The target is a bacterial Cro/Cl family transcriptional regulator.

Target sequence: MNEIVRSRLGELLSQRAISKGLGITPQAVNQWFSKSVIPPRFVLQLCELTGWKVIPHEIRPDLYPSTDDGLPETLRGTSHAEQSEV

Starting nanobody, numbered sequentially along the chain as the target is: EVQLVESGGGLVQAGGSLRLSCAASGFTVSTAASYWYRQAPGKEREWVAAITRNGFTNYADSVKGRFTISRDNSKNTVYLQMNSLKPEDTAVYYCNVLIYRGDYTPDRYWGQGTQVTVSS

Folding the sequences together gives this model.
């Protein structure tokens, strides 16, 4: 994920909140932010925890190449990330 | 077979309160993240609240401070306490769960929804 996405994610959820919410050690979460890489199995959980203010395409475009990829079917066709980035 | 059944919706005056229930069967609610969504007439379904496996909660800005998501593991049920209701909260409310069965692509399940109508 790029620097803008990483910064916005950290504003929406503290690293402590992510650690508690996902049941992951604080060290592991800190490494995710350090390397700007979220492991595949946590991408959807993390995005939904933000209310889709950060979408899977923004975090892992290699796994979610389209802006709708990973979104629930009922939310597809909306630009949540673009609306959130203003 | 996973089933989610919402209840507790109804008609309420602005400023009132309702508690929605999402009774789960076919899985244990403590093993999954659970969510509330809502859909007003003519609008897209929108995320309202989340509770993670470990009990961490988050909310849409429009409901923060008024709505509380919770879970009672003994009843296998997720709740949404809605206080200070506004006409803008009028929608069908859906509970939703993500269940991981060994890979990073979870199965998503929806309830059929419960109607909430807030009169002015």
């Amino acid at each position: 994920m790029n620097e803008i996405v990483r910064s916005r994610l950290g504003e929406l959820l503290s690293q402590r909140a992510i650690s508690k919410g996902l049941g992951i050690t604080p060290q592991a979460v800190n490494q995710w932010f350090s390397k700007s890489v979220i492991p595949p199995r946590f991408v959807l959980q993390l995005c939904e925890l933000t209310g889709w203010k950060v979408i899977p395409h923004e975090i892992r475009p290699d796994l979610y190449p389209s802006t709708d990829d990973g979104l629930p079917e009922t939310l597809r066709g909306t630009s949540h990330a673009e609306q959130s980035e203003v | 077979e996973v089933q989610l059944v919402e209840s507790g919706g109804g008609l309420v005056q602005a400023g009132g309160s309702l508690r929605l229930s999402c009774a789960a069967s076919g899985f244990t609610v403590s093993t999954a993240a659970s969510y509330w969504y809502r859909q007003a007439p003519g609008k897209e379904r929108e995320w309202v609240a989340a509770i993670t496996r470990n009990g961490f909660t988050n909310y849409a800005d429009s409901v923060k401070g008024r709505f509380t998501i919770s879970r009672d593991n003994s009843k296998n049920t997720v709740y949404l306490q809605m206080n200070s209701l506004k006409p803008e909260d009028t929608a069908v409310y859906y509970c939703n769960v993500l269940i991981y069965r060994g890979d990073y692509t979870p199965d998503r399940y929806w309830g059929q929804g419960t109607q909430v109508t807030v009169s002015s």

All structures and effects described here are computed predictions, not measurements.

## Design 1

Is T52→W/N54→F a gain or a loss for binding, relative to the starting nanobody, our first template?

Prediction: A large loss. In the template's CDR2, T52 hydrogen-bonds to the backbone of target G21 and rests against G21 and L49, while N54 grazes target residues K20 to G23. The variant has no reliable placement. Two aromatic rings may crowd this patch, but their effects cannot be separated here.

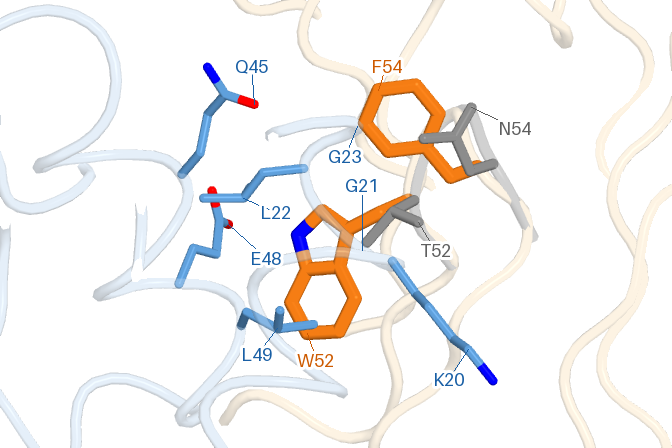
T52→W/N54→F laid onto the template's pose near target K20, G21 and L49, with old side chains gray, new ones orange and target residues blue. Each close-up shows one of several predicted models, with close polar atoms joined by dashes; the text goes by what most predictions agree on, which may be fewer bonds.

## Design 2

If Y100→M is the only difference from the template, does binding stay the same?

Prediction: No, it increases. The CDR3 tyrosine lies against target Q45, whereas methionine only brushes R41 and Q45, and binder Y104 loses its contact with target R41. These thinner contacts do not explain the gain. This design becomes the template.

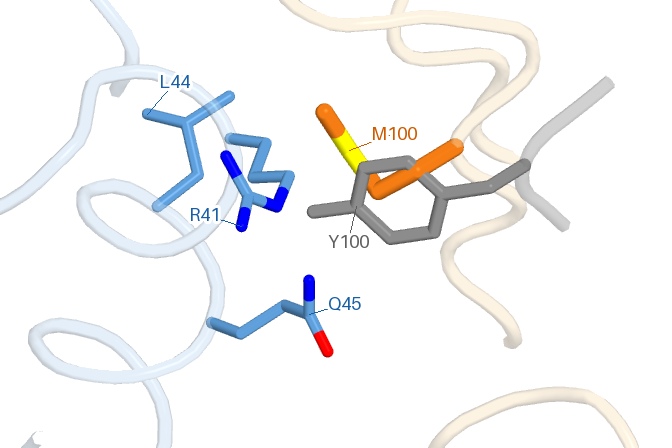
Y100→M beside target R41, L44 and Q45.

## Design 3

How does T52→S/N58→W affect binding?

Prediction: Very unfavourably. The template's N58 hydrogen-bonds to the backbone of target L49. Tryptophan replaces that small amide with a bulky ring, while serine at 52 keeps the hydroxyl but drops a methyl group near target G21 and L49. Either could account for the uncertain pose.

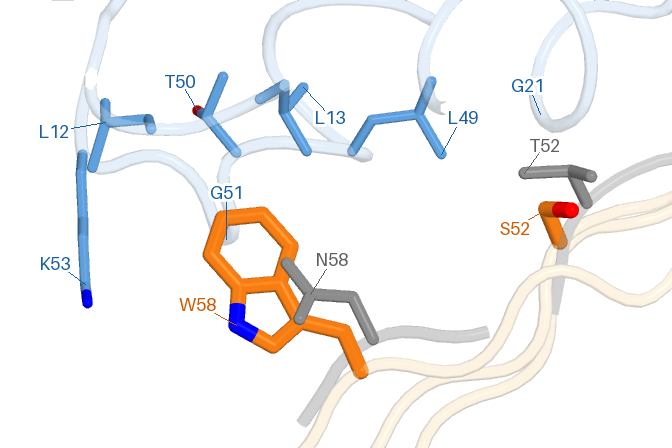
T52→S/N58→W near target G21, L49 and T50.

## Design 4

Is the N54→F variant a poorer binder than the template?

Prediction: Yes, far poorer. Although N54 only skims target K20 to G23, this change alone leaves the complex without a dependable pose. A light contact evidently need not mean room for a ring. This change could also suffice to explain design 1.

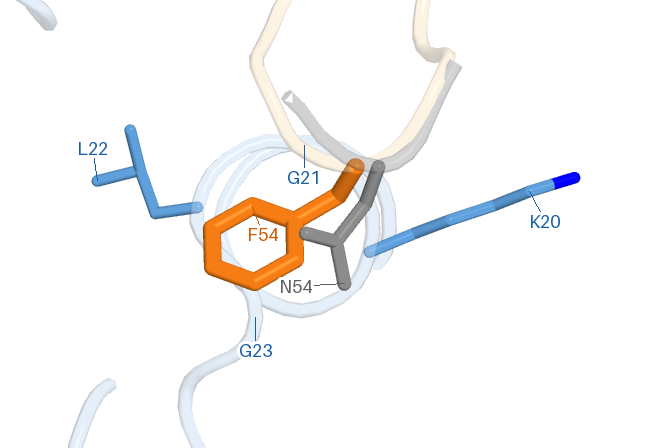
N54→F laid onto the template's pose by target K20 to G23.

## Design 5

Would you call T52→S/F56→Y a gain or a loss?

Prediction: Seemingly a heavy loss. The template's F56 sits against target A17, G21 and L49, a largely nonpolar surface that may not welcome tyrosine's hydroxyl. The variant's placement is uncertain, however, and T52→S could be responsible instead.

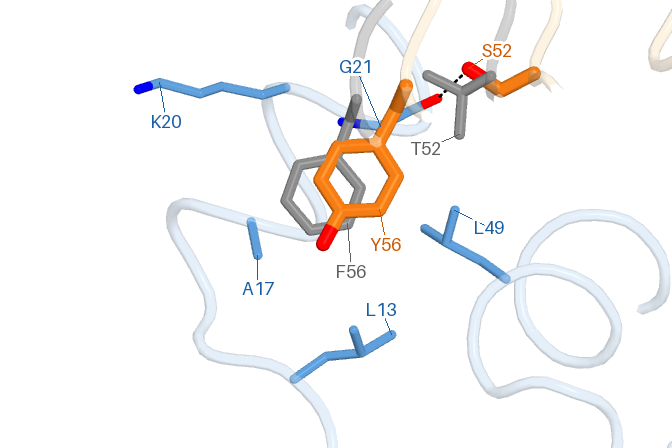
T52→S/F56→Y near target A17, G21 and L49.

## Design 6

With N54→S/P106→L, does binding remain as it is?

Prediction: No, it falls sharply. The template's P106 leans on target L44. Leucine is also nonpolar but lacks the ring that may hold CDR3 in shape, and serine removes the amide at 54. No clear pose emerges to tell these effects apart.

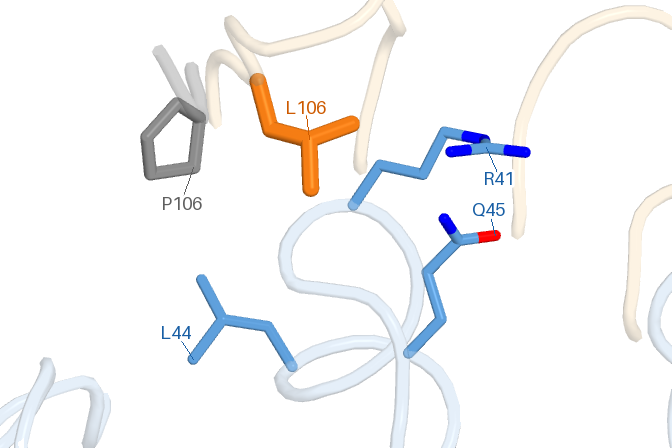
P106→L laid onto the template's pose near target R41, L44 and Q45.

## Design 7

What does F56→L/L98→I do to binding?

Prediction: It suffers badly. Leucine at 56 gives up the flat ring lying on target A17, G21 and L49. Isoleucine at 98 moves a branch toward the backbone in a CDR3 residue that just reaches target L44, Q45 and E48. Both changes look conservative, yet together they leave the pose unresolved.

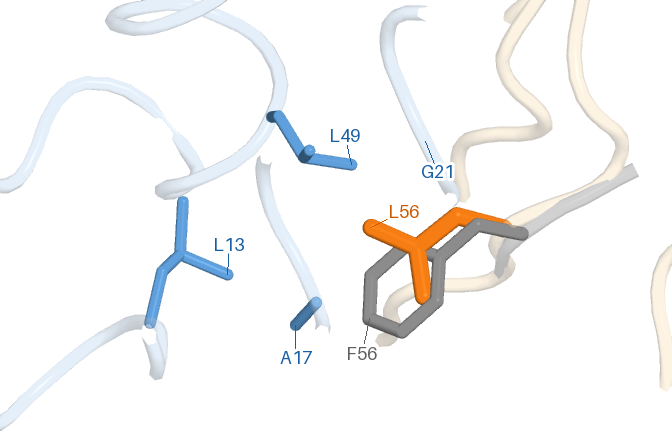
F56→L laid onto the template's pose by target L13, A17, G21 and L49.

## Design 8

Does N96→Y make a poorer binder than the template?

Prediction: No, a roughly equivalent one. Binder N96 hardly meets target E48, whereas tyrosine presses against it and forms a hydrogen bond. Binder L98 also settles against target Q45. Meanwhile, binder R108 loses its salt bridge to E48 and hydrogen-bonds to the backbone of target G70. The gains and the loss may cancel, and the template stays.

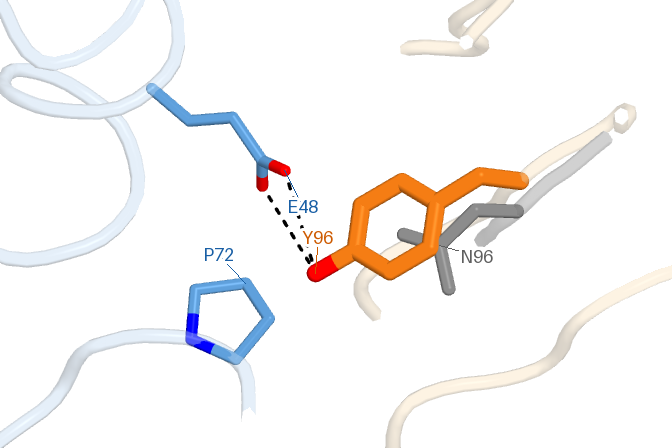
N96→Y near target E48 and P72.

## Design 9

In your view, is R108→P a gain or a loss?

Prediction: A severe loss. The template's R108 pairs with target E48 and lies against P72. Proline removes both charge and reach, constrains the CDR3 backbone, and yields no trustworthy pose. Since design 8 tolerates losing the salt bridge, albeit with a new bond to E48, charge may be only part of the reason.

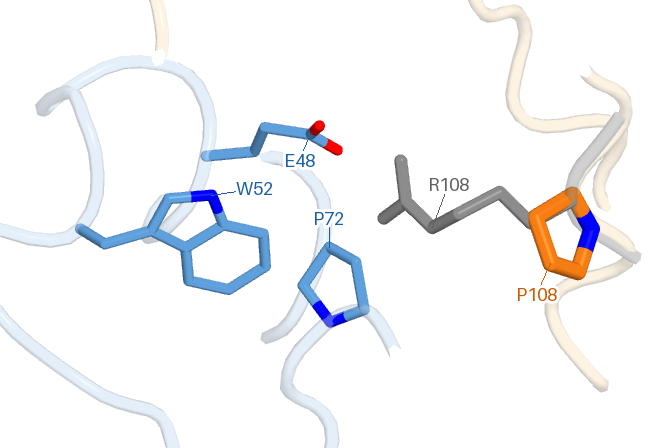
R108→P laid onto the template's pose near target E48, W52 and P72.

## Design 10

If the template takes on L98→A/M100→F/D103→S, is binding unchanged?

Prediction: No, it increases. Phenylalanine at 100 rests on target Q45, which methionine only brushes. Alanine at 98 keeps just a faint contact with target E48. Serine at 103 gives up the aspartate's contact with target R41, and binder Y104 regains its own. CDR3 may sit better overall, though no single change can take the credit. All three enter the template.

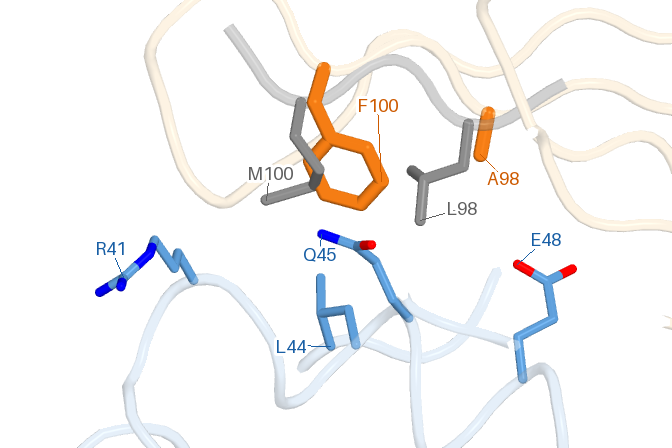
L98→A/M100→F near target R41, L44, Q45 and E48.

## Design 11

How would you characterise the effect of N54→F/T105→S?

Prediction: Strongly unfavourable. In the current template, N54 hydrogen-bonds to the backbone of target K20, which phenylalanine's side chain cannot do. Binder T105 has only a glancing contact with target L44. The pose becomes doubtful, and design 4 makes N54→F the likelier cause.

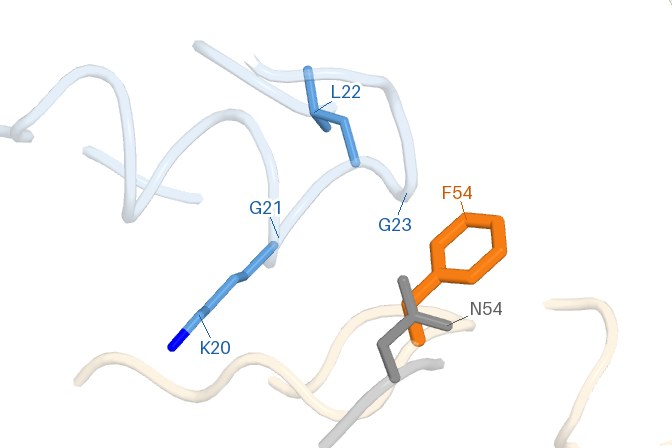
N54→F beside target K20 to G23.

## Design 12

Is the Y35→K variant a weaker binder than the template?

Prediction: Yes, much weaker. Y35, in the binder's CDR1, lies against target E48. Lysine could in principle pair with that acid, but the variant finds no convincing placement. The ring's shape may matter more here than an opposite charge.

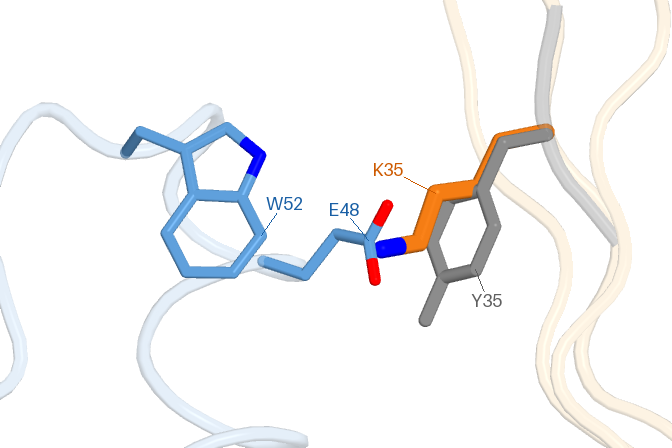
Y35→K laid onto the template's pose near target E48 and W52.

## Design 13

Does N54→D count as a gain or a loss?

Prediction: Seemingly a large loss, with no secure pose. Aspartate is about the size of asparagine, but it is negatively charged and lacks the amide NH₂ that can donate a hydrogen bond to the backbone of target K20. Size alone therefore seems not to satisfy this position.

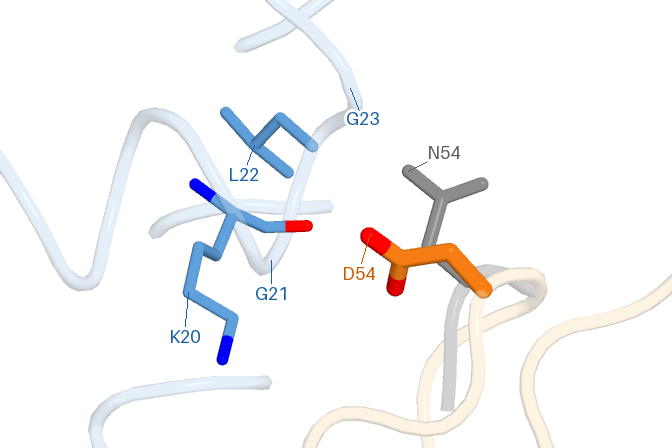
N54→D laid onto the template's pose by target K20 to G23.

## Design 14

With N54→F/N96→Y/T105→S, does binding hold steady?

Prediction: No, it drops steeply. The binder again loses the amide that bonds to target K20, and its placement is unclear. Tyrosine at 96, which reaches target E48 in design 8, does not rescue the pair of changes from design 11.

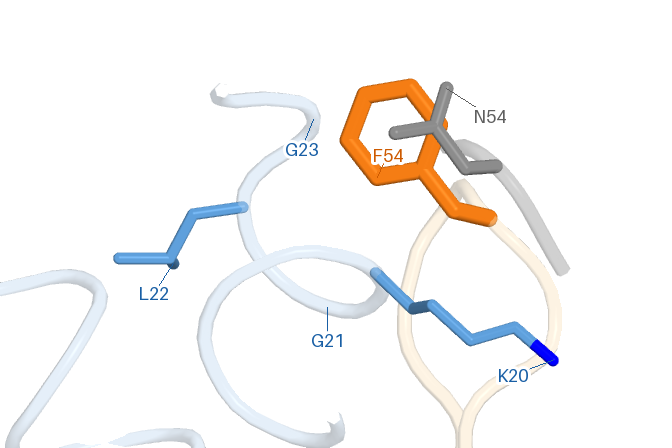
N54→F next to target K20 to G23.

## Design 15

What is the effect of Y35→L on binding?

Prediction: Highly unfavourable. Leucine offers neither the flat face nor the hydroxyl of the tyrosine that meets target E48, and no firm pose results. Together with design 12, this suggests that neither positive charge nor plain hydrophobicity can stand in for tyrosine.

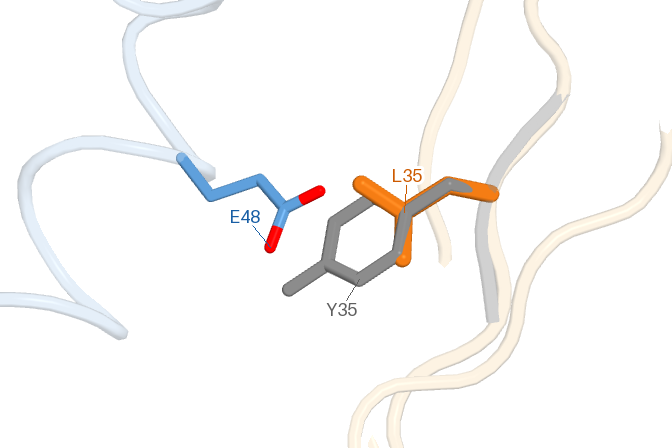
Y35→L laid onto the template's pose beside target E48.

## Design 16

Is F100→Y/Y104→W a poorer binder than the template?

Prediction: No, a better one. Tyrosine at 100 keeps the contact with target Q45 and adds a hydrogen bond to its backbone. Tryptophan at 104 still covers target P40 and R41, and its larger ring also reaches L63. Either may help. Since design 2 gains by removing Y100, tyrosine's value may depend on the surrounding loop. Both changes enter the template.

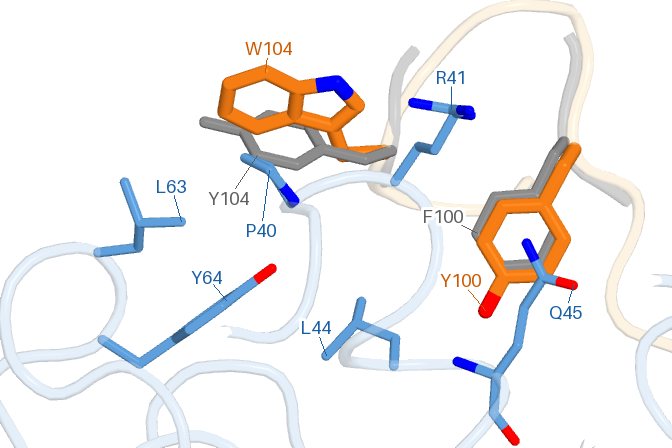
F100→Y/Y104→W near target P40, R41, Q45 and L63.

## Design 17

Would you judge F56→M a gain or a loss?

Prediction: A large loss. The template's F56 now spans target L13, A17, K20, G21 and L49. Methionine is nonpolar too, but its flexible chain probably cannot cover this patch as a rigid ring does, and the binder's position becomes uncertain. The template stays.

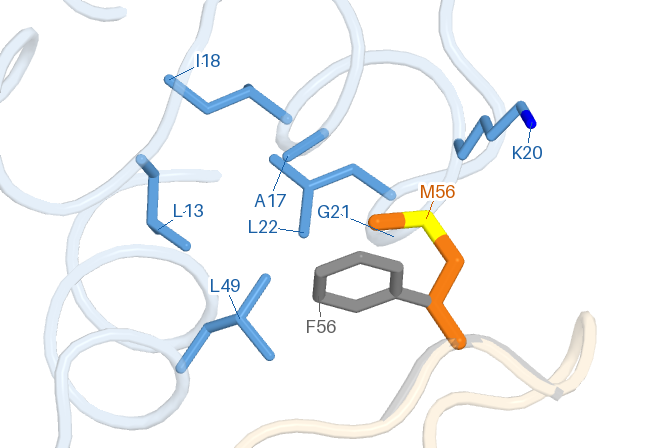
F56→M laid onto the template's pose among target L13, A17, K20, G21 and L49.

## What this target wants

Design 16 is the best overall, with a confidently modelled interface and far better predicted binding than the starting nanobody. Because position 100 returns to tyrosine, its net changes are L98→A/D103→S/Y104→W.

Final sequence: EVQLVESGGGLVQAGGSLRLSCAASGFTVSTAASYWYRQAPGKEREWVAAITRNGFTNYADSVKGRFTISRDNSKNTVYLQMNSLKPEDTAVYYCNVAIYRGSWTPDRYWGQGTQVTVSS

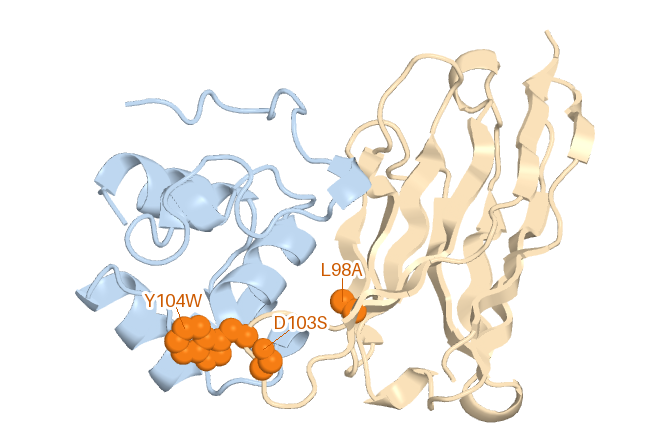
The final complex, with the target pale blue, the binder pale orange and side chains that differ from the start as orange spheres.

The predictions favour keeping the binder's CDR2 intact. F56 lays a ring across the target's nonpolar patch, while the small polar side chains of T52, N54 and N58 accompany hydrogen bonds to the target backbone at G21, K20 and L49. Every design that alters this loop fares far worse, though only positions 54 and 56 are changed alone.

Around target E48, the predictions favour tyrosine at binder position 35 and arginine at 108. The binder's framework also contributes, although it is never varied: Y37 hydrogen-bonds to target E48 and W52, W47 to the E48 backbone, and D61 forms a salt bridge with target K53.

The predicted gains all come from CDR3, where the favoured combination has small residues at 98 and 103, tyrosine at 100 against target Q45, and tryptophan at 104 over target P40, R41 and L63. On the binder, the predictions argue against lysine or leucine at 35, phenylalanine or aspartate at 54, methionine at 56 and proline at 108.